# Nanobody edits at the surface of GrpE

The binder covered a surface of GrpE formed by a helical stretch and the strands and loops beside it, where charged side chains lay among nonpolar ones. The target came from an Actinomycetota bacterium, and the binder was a 124-residue nanobody (VHH).

Target sequence: MSEASDHDVDDAGDQARSAPSGDWDPEAFADSGMSESTVDEDLARERDEMRALAQRVQADFENYKKRVQRDQAEASDRGASLLVEQLLPVLDNFDLALLNLDDADDKVRKGVELVYADFVAVLERAGLERIPTDGQPFDPEVHEAVLHEPGDGDPTVVETMRSGYRLKGRVLRPAMVKVSG

Starting design: QVQLQESGGGLVQAGGSLRLSCAASGRTFSINSMGWFRQAPGKEREFVAAITRRGRSKYDADSVKGRFAISRDNAKNTVYLQMNSLKPEDTAVYYCAASTFPYYFLVEKIYKYWGQGTQVTVSS

Predicted complex (target, then binder):
């Protein structure tokens, strides 16, 4: 035990703290010849470990922030998708109504068309897009062939049986089509 | 992006004929129904005629029925308006319009793509 040892003192209430006079010995430090180098290596190791911990905590926080932002965006998109999917039958009914208005007075037809235009505009602002069909090459990612007719060449969509839709790039429902080819 | 270019307008005597053309270019595979609208000075733009991509469904406004005929050449991505028995009240700027929907519309609001217009003047 070195002569620079801990000199604990005369505090009786604090003496209930069994404080040893334990202090590291500066002379043992000097005696080792490398003890200052060893302490420097230990401190450098601790510093490097704390830096690595801080870097991991920072990275975890940044990853957490990205995950929360992604989860919030996904939840909002899912909510909108569920609502818009419930509205697709309404769009289908408009399609049917418009097909059956060829004999209607122009004023009645224009009235229905205006309501349809406003409804579609609202949905398009939410990210809805109608899948192109007539004249397109058949694409099984976005088209469902429900009728086929013989034809020459590559499969081509020749008729829309039911409109298909995307919302913000994700296919909600494929278009049901008649294909030639 | 789809571009529409009208041609064939001009000055004609009452009772005469003109044929308007509208050539589509760009992403023309996204086009379905096409139509013609017109705007006389001081009036709102009005529907004239429309045709679906397949050409099986077409419609002419009552004011031009029997005198105008819309037709389509998909190989050239071109729609035509044959105008016969022209009257001074047919004087207007004629616009070509295109939509992505598989049926035609009378209401201009739904048509996404528009040409610059071509002047038709019918002298008495």
């Amino acid at each position: 035990m070195s002569e620079a040892s801990d000199h604990d003192v005369d505090d009786a209430g604090d003496q209930a703290r069994s404080a040893p006079s334990g202090d590291w010995d500066p002379e043992a430090f000097a005696d080792s010849g490398m003890s200052e180098s060893t302490v420097d290596e230990d401190l450098a190791r601790e510093r490097d470990e704390m830096r690595a911990l801080a870097q991991r905590v920072q990275a975890d926080f940044e990853n957490y922030k990205k995950r929360v932002q992604r989860d919030q965006a996904e939840a909002s998109d899912r909510g909108a998708s569920l609502l818009v999917e419930q509205l697709l039958p309404v769009l289908d009914n408009f399609d049917l109504a418009l097909l059956n208005l060829d004999d209607a007075d122009d004023k009645v037809r224009k009235g229905v068309e205006l309501v349809y235009a406003d409804f579609v505009a609202v949905l398009e602002r939410a990210g809805l897009e109608r899948i192109p069909t007539d004249g397109q090459p058949f694409d099984p990612e976005v088209h469902e062939a429900v009728l086929h007719e013989p034809g020459d060449g590559d499969p081509t969509v020749v008729e829309t049986m039911r409109s298909g839709y995307r919302l913000k790039g994700r296919v909600l429902r494929p278009a049901m089509v008649k294909v030639s080819g | 992006q789809v571009q529409l270019q009208e041609s064939g307008g001009g000055l004609v005597q009452a009772g005469g004929s003109l044929r308007l053309s509208c050539a589509a270019s760009g992403r023309t595979f996204s086009i379905n129904s096409m139509g013609w609208f017109r705007q006389a000075p001081g009036k709102e733009r009005e529907f004239v005629a429309a045709i679906t991509r397949r050409g099986r469904s077409k419609y002419d406004a009552d004011s031009v029925k029997g005198r105008f005929a819309i037709s389509r050449d998909n190989a050239k991505n071109t729609v035509y308006l044959q105008m016969n028995s022209l009257k001074p009240e047919d004087t207007a700027v004629y616009y070509c319009a295109a939509s992505t929907f598989p049926y035609y519309f009378l209401v201009e609001k739904i048509y996404k793509y528009w040409g610059q217009g071509t002047q038709v003047t019918v002298s008495s």

All structures, and all verdicts on whether binding rose, fell or held, came from computation rather than measurement. Residues were numbered sequentially along each chain, not by an antibody scheme. At each step a script edited the incumbent, the best design up to that point.

## The binding loops and target residues Asp134 and Tyr116

The first step put tryptophan in place of binder Arg53 and aspartate in place of Thr100, and the outcome was a large predicted gain in binding. The starting design had no reliable placement on the target, whereas the variant did. Trp53, in CDR2, lay against target Asp134 and Gly135, and Asp100, in CDR3, grazed target Arg130. A flat indole ring suits the exposed backbone around a glycine, and an acid complements arginine, but neither edit was tested alone. Both were carried forward.

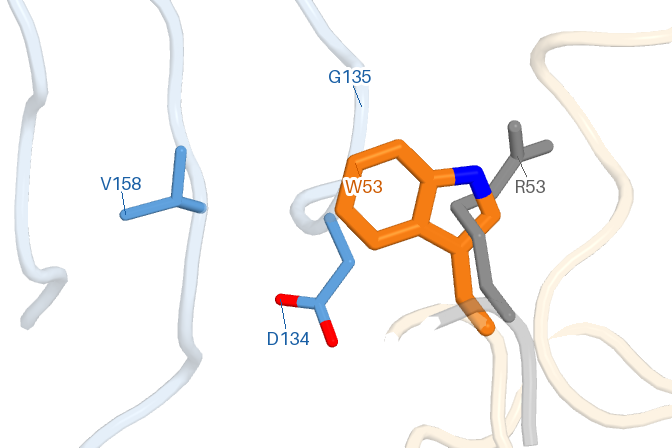
Tryptophan in place of binder Arg53 near target Asp134, Gly135 and Val158, with the old side chain gray, the new one orange and target residues blue. In every panel, a dashed line is a polar contact in that particular model; only those that persist from model to model count as bonds in the text.

Introducing leucine in place of binder Asn32 and valine in place of Phe105 brought a steep decline in predicted binding. In the incumbent, Asn32 of CDR1 rested on target Asp134, and Phe105 of CDR3 sat against target Leu98, Glu113 and Tyr116. The variant could not be placed with confidence. Leucine offers an acid no polar partner, and valine has less reach than a phenyl ring, so either edit could have been responsible.

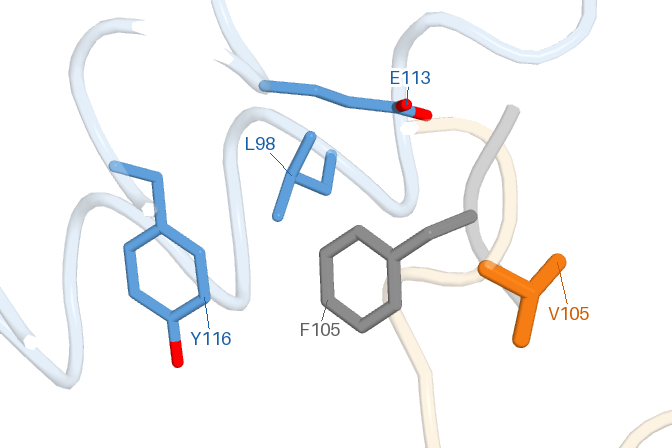
Valine in place of binder Phe105, with the variant laid onto the earlier pose beside target Leu98, Glu113 and Tyr116.

## Binder position 109 and its CDR3 neighbours

Alanine in place of binder Lys109, set against the incumbent, gave a wide predicted advantage to the incumbent. Lys109 had packed against target Ala117 and formed a salt bridge with Asp118. A methyl group cannot supply that charge or reach, and the variant had no dependable pose. This version of the interface appeared to rely on the lysine.

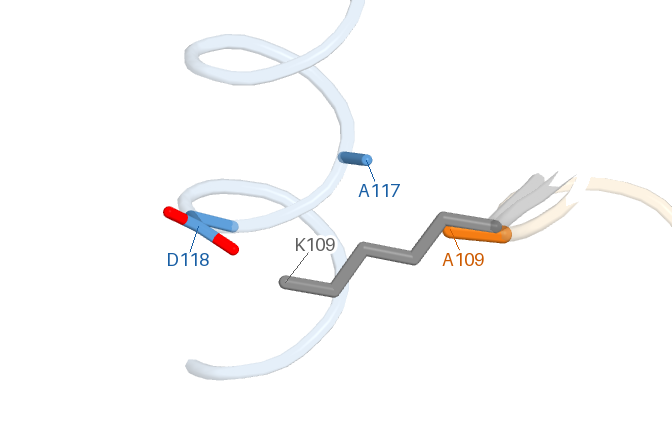
Alanine in place of binder Lys109, shown with target Ala117 and Asp118.

Asparagine in place of the same lysine shifted predicted binding unfavorably, though less severely. Asn109 only brushed target Ala117, and the salt bridge to Asp118 was gone. Loss of the charge pair was again a plausible cause, since a short neutral amide is a poor substitute for lysine opposite an acid.

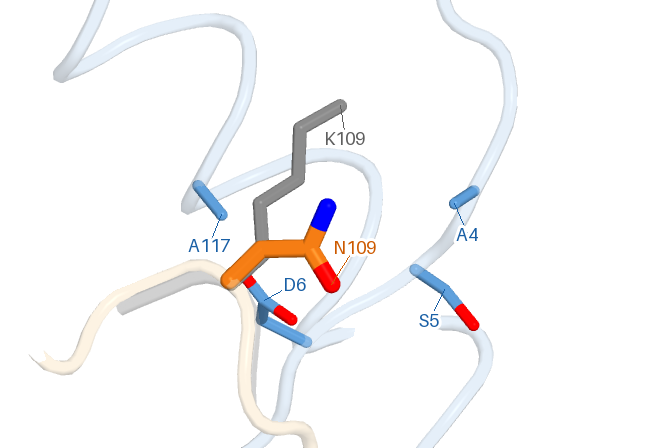
Asparagine in place of binder Lys109, with the old binder laid onto the new pose and target Ala4, Ser5, Asp6 and Ala117 drawn.

In models of the complex, a variant with arginine in place of binder Asp100, phenylalanine in place of Tyr104 and arginine in place of Lys109 bound far less favorably than the incumbent. No trustworthy pose emerged. Tyr104 had hydrogen-bonded to target Asp102, besides packing on target Arg109 and bonding to it through the backbone. Phenylalanine lacks the tyrosine hydroxyl, and Arg100 would have brought a like charge toward target Arg130. Position 109 kept its charge but changed shape, and the three effects could not be separated.

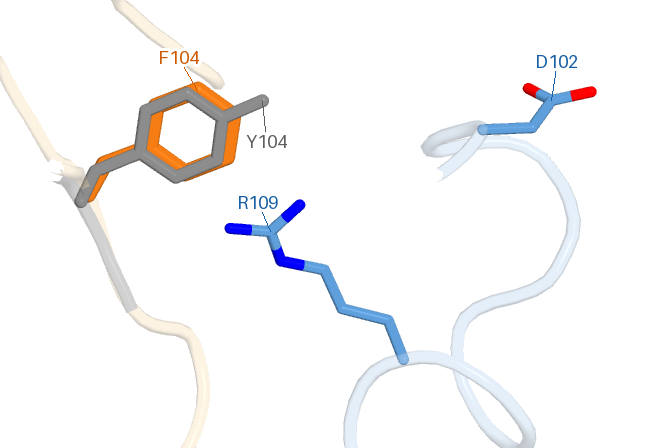
Phenylalanine in place of binder Tyr104, shown with target Asp102 and Arg109.

## The middle of CDR3 and the flanking loops

The outcome of tyrosine in place of binder Phe105 was a large loss of predicted binding. The new ring still met target Leu98, Glu113 and Tyr116, but binder Tyr103 lost its hydrogen bond to target Asp95. The added hydroxyl may have been awkward to accommodate and disturbed the loop, although the contacts explained little of so large a loss.

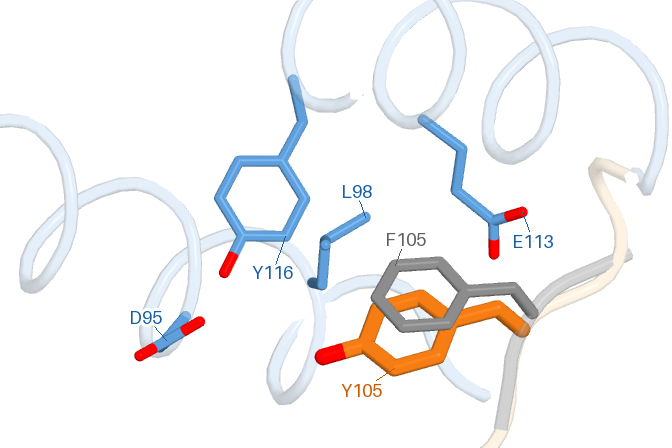
Tyrosine in place of binder Phe105, shown with target Asp95, Leu98, Glu113 and Tyr116.

Introducing phenylalanine in place of binder Leu106 produced a sharp decline in modelled binding. Leu106 had nestled against target Asp106, Arg109 and Lys110, with a backbone hydrogen bond to Glu113. The variant's placement was uncertain. Charged side chains have nonpolar stems that can cradle an aliphatic residue, and a rigid ring was probably too bulky for the space between them.

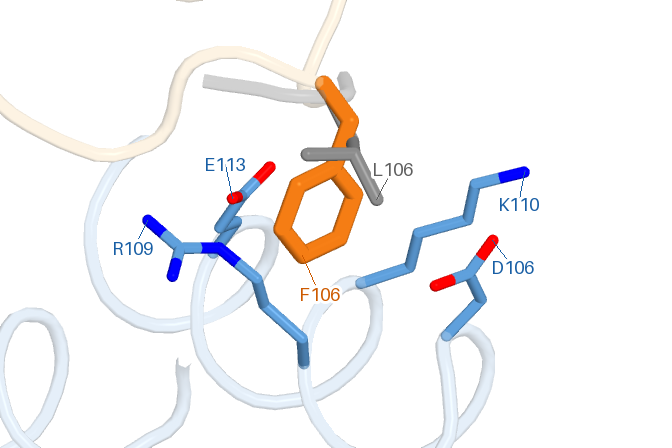
Phenylalanine in place of binder Leu106, with the variant laid onto the earlier pose beside target Asp106, Arg109, Lys110 and Glu113.

The next step combined aspartate in place of binder Phe29, glutamate in place of Asn32 and serine in place of Pro102, and the predicted advantage lay heavily with the incumbent. Phe29 had made a backbone hydrogen bond to target Gln136, Asn32 had touched Asp134, and Pro102 had packed against Arg130 and Thr160. The variant found no convincing pose. New acids near target Asp134 could have been repelled, and removing proline could have loosened CDR3.

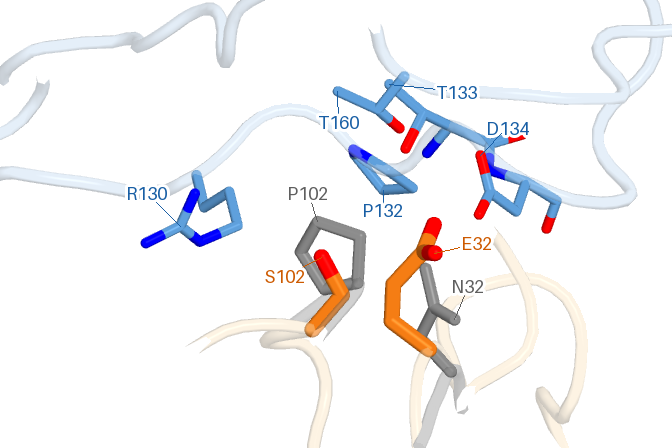
Serine in place of binder Pro102 and glutamate in place of Asn32, with the variant laid onto the earlier pose beside target Arg130, Pro132, Thr133, Asp134 and Thr160.

Lysine in place of both binder Asn32 and Leu106 moved predicted binding strongly in the unfavorable direction and left the pose unresolved. Lys32 might have paired with target Asp134, the asparagine's former partner. Lys106, however, would have put a positive charge where leucine had lain against target Arg109 and Lys110. Repulsion there was a reasonable suspect, though the edit was not isolated.

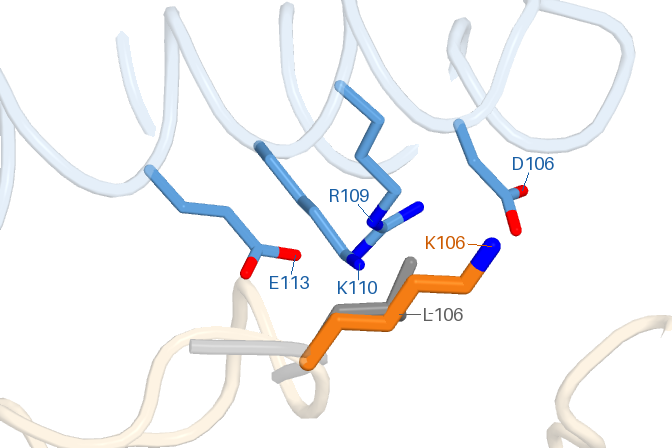
Lysine in place of binder Leu106, with the variant laid onto the earlier pose beside target Asp106, Arg109, Lys110 and Glu113.

With phenylalanine in place of binder Tyr59 and tyrosine in place of Leu106, the modelled variant bound much less favorably than the incumbent. It too lacked a reliable placement. Tyr59, in CDR2, had packed on and hydrogen-bonded to target Asp106, and phenylalanine has no hydroxyl for such a bond. Tyr106 returned a ring to the site where phenylalanine alone had fared poorly, consistent with limited room.

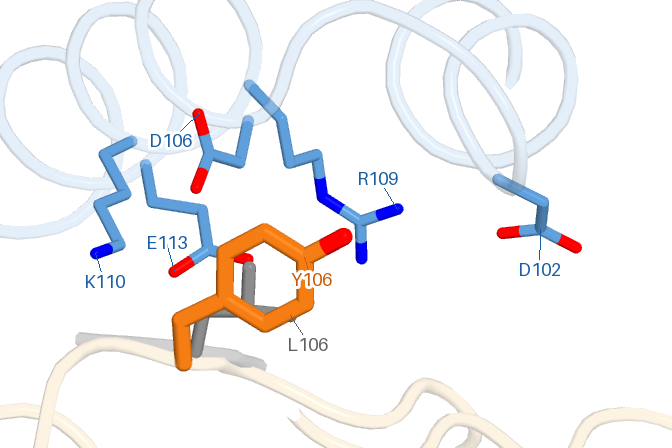
Tyrosine in place of binder Leu106, shown with target Asp102, Asp106, Arg109, Lys110 and Glu113.

## The helical face around target Glu113 and the adjoining loops

The outcome of leucine in place of binder Ile110 was a predicted gain in binding. Isoleucine had packed against target Tyr116 and Ala117, and leucine kept both while also reaching Glu113. Binder Phe105 meanwhile lost touch with target Leu98. Leucine branches farther from the backbone, which may have fitted it better to the helix surface. This variant became the incumbent.

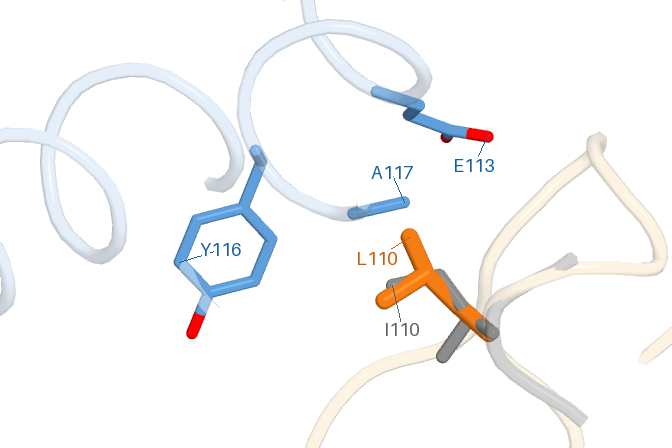
Leucine in place of binder Ile110, shown with target Glu113, Tyr116 and Ala117.

Introducing methionine in place of binder Tyr104, tyrosine in place of Phe105 and isoleucine in place of Leu106 led to a large decline in predicted binding. Met104 kept the backbone bond to target Arg109 but lost the hydrogen bond to Asp102. Tyr105 added target Leu98 to its neighbours, Ile106 kept leucine's contacts, and binder Pro102 gained packing on target Arg130. The added contacts evidently did not compensate. Tyr105 had already been unfavorable alone, and the missing bond at 104 may have contributed.

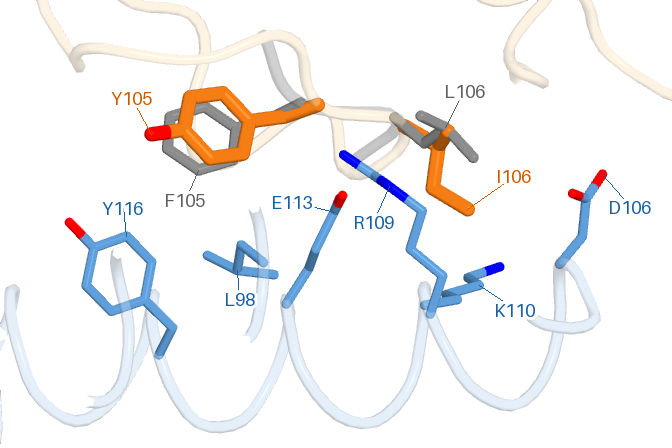
Isoleucine in place of binder Leu106 and tyrosine in place of Phe105, shown with target Leu98, Asp106, Arg109, Lys110, Glu113 and Tyr116.

Isoleucine in place of binder Leu106, alone against the incumbent, gave the predicted advantage to the variant. Its own partners were unchanged: target Asp106, Arg109, Lys110 and Glu113. Elsewhere, binder Arg54 exchanged packing on target Val158 for a hydrogen bond to its backbone and came to rest against Asp134 and Glu159. Binder Phe29 and Asn32 lost their packing on target Gln136 and Asp134, respectively. A small change of shape may have reseated the binder, and the result suggested that the preceding loss arose from the other edits. Ile106 was retained.

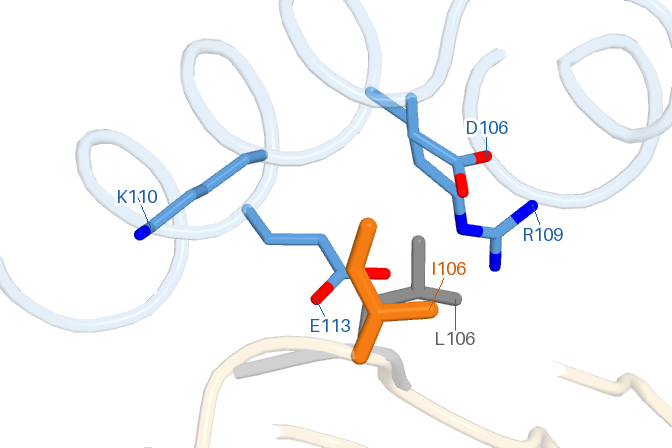
Isoleucine in place of binder Leu106, shown with target Asp106, Arg109, Lys110 and Glu113.

Arginine in place of binder Tyr103, serine in place of Val107 and alanine in place of Lys109 together shifted predicted binding favorably. Position 103 left target Asp95, packed on Leu98 and formed a salt bridge with Asp102, despite the like charge of target Arg109 nearby. Binder Arg56 lost its own bridge to Asp102. Ser107 gave up valine's packing on target Lys110 and Leu114 but added a hydrogen bond to Glu113. Ala109 lost the bridge to target Asp118 and only skimmed Leu114 and Ala117.

In CDR1, Asn32 regained target Asp134 with a hydrogen bond, and Phe29 traded its bond to Gln136 for packing on Pro132, while Arg54 in CDR2 left Asp134. Alanine at 109 had been damaging by itself earlier, so the new polar contacts or the intervening edits may have made the lysine dispensable. All three edits were carried forward, with no individual credit assignable.

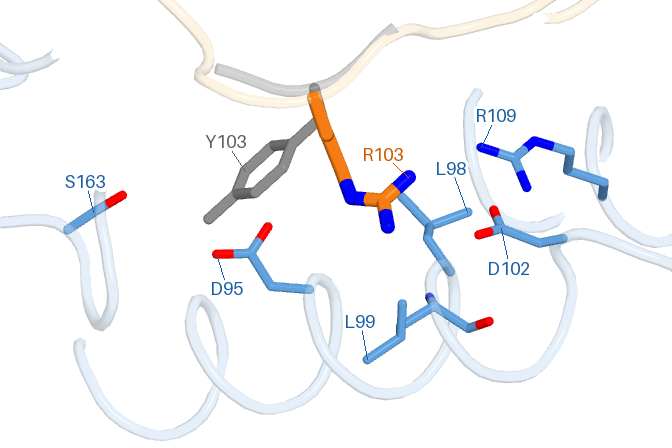
Arginine in place of binder Tyr103, shown with target Asp95, Leu98, Leu99, Asp102, Arg109 and Ser163.

In the computed complex, a variant with aspartate in place of binder Trp53, methionine in place of Phe101 and isoleucine in place of Leu110 bound far less favorably than the incumbent. Trp53 had covered target Asp134, Gly135 and Val158, whereas Asp53 held no lasting contact. Met101 kept phenylalanine's partners, target Tyr116, Val120 and Arg130, but Ile110 no longer reached Glu113. Binder Asn32 lost target Asp134, and Arg54 lost its bond to Val158. New hydrogen bonds from binder Arg56 to the target Val158 backbone and from Tyr104 to target Arg109 did not make up the difference. Exchanging a broad ring for an acid beside Asp134 probably added to the cost of undoing the favorable edit at 110.

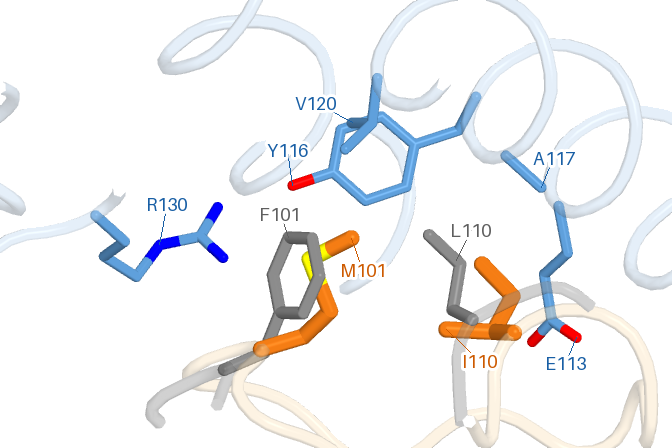
Methionine in place of binder Phe101 and isoleucine in place of Leu110, shown with target Glu113, Tyr116, Ala117, Val120 and Arg130.

## The whole interface

The best design overall carried Trp53, Asp100, Arg103, Ile106, Ser107, Ala109 and Leu110. It had a confidently modelled interface and far better predicted binding than the start.

Final design: QVQLQESGGGLVQAGGSLRLSCAASGRTFSINSMGWFRQAPGKEREFVAAITWRGRSKYDADSVKGRFAISRDNAKNTVYLQMNSLKPEDTAVYYCAASDFPRYFISEALYKYWGQGTQVTVSS

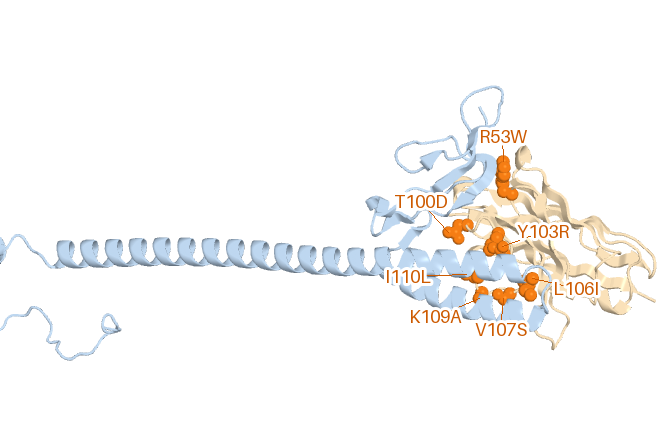
The final complex, with the target pale blue, the binder pale orange and side chains that differ from the start as orange spheres.

The predictions favored a CDR3 that laid nonpolar side chains along the target's helical face. The best-supported choices were phenylalanine at binder 105 against target Leu98, Glu113 and Tyr116, isoleucine at 106 among Asp106, Arg109 and Lys110, and leucine at 110 over Glu113, Tyr116 and Ala117. Binder Phe101 and Pro102 extended the packing toward target Val120, Arg130 and Thr160, and Trp53 covered the Asp134 loop.

Around this core, the favored design matched target charges with polar partners, although these were not tested singly. Binder Arg103 paired with target Asp102, Ser107 with Glu113, Asn32 with Asp134, Asp100 with Arg130, Arg54 with Glu159 and Lys112 with Glu124. Binder Tyr104 held target Arg109 through a backbone bond.

The predictions argued against tyrosine at binder 105 and an aromatic ring at 106. Less directly, they disfavored lysine at 106, acids facing target Asp134 and removal of the hydroxyl from binder Tyr59 or Tyr104. Replacing binder Lys109 was disfavored as a lone edit, and appeared in a favored design only alongside other CDR3 changes.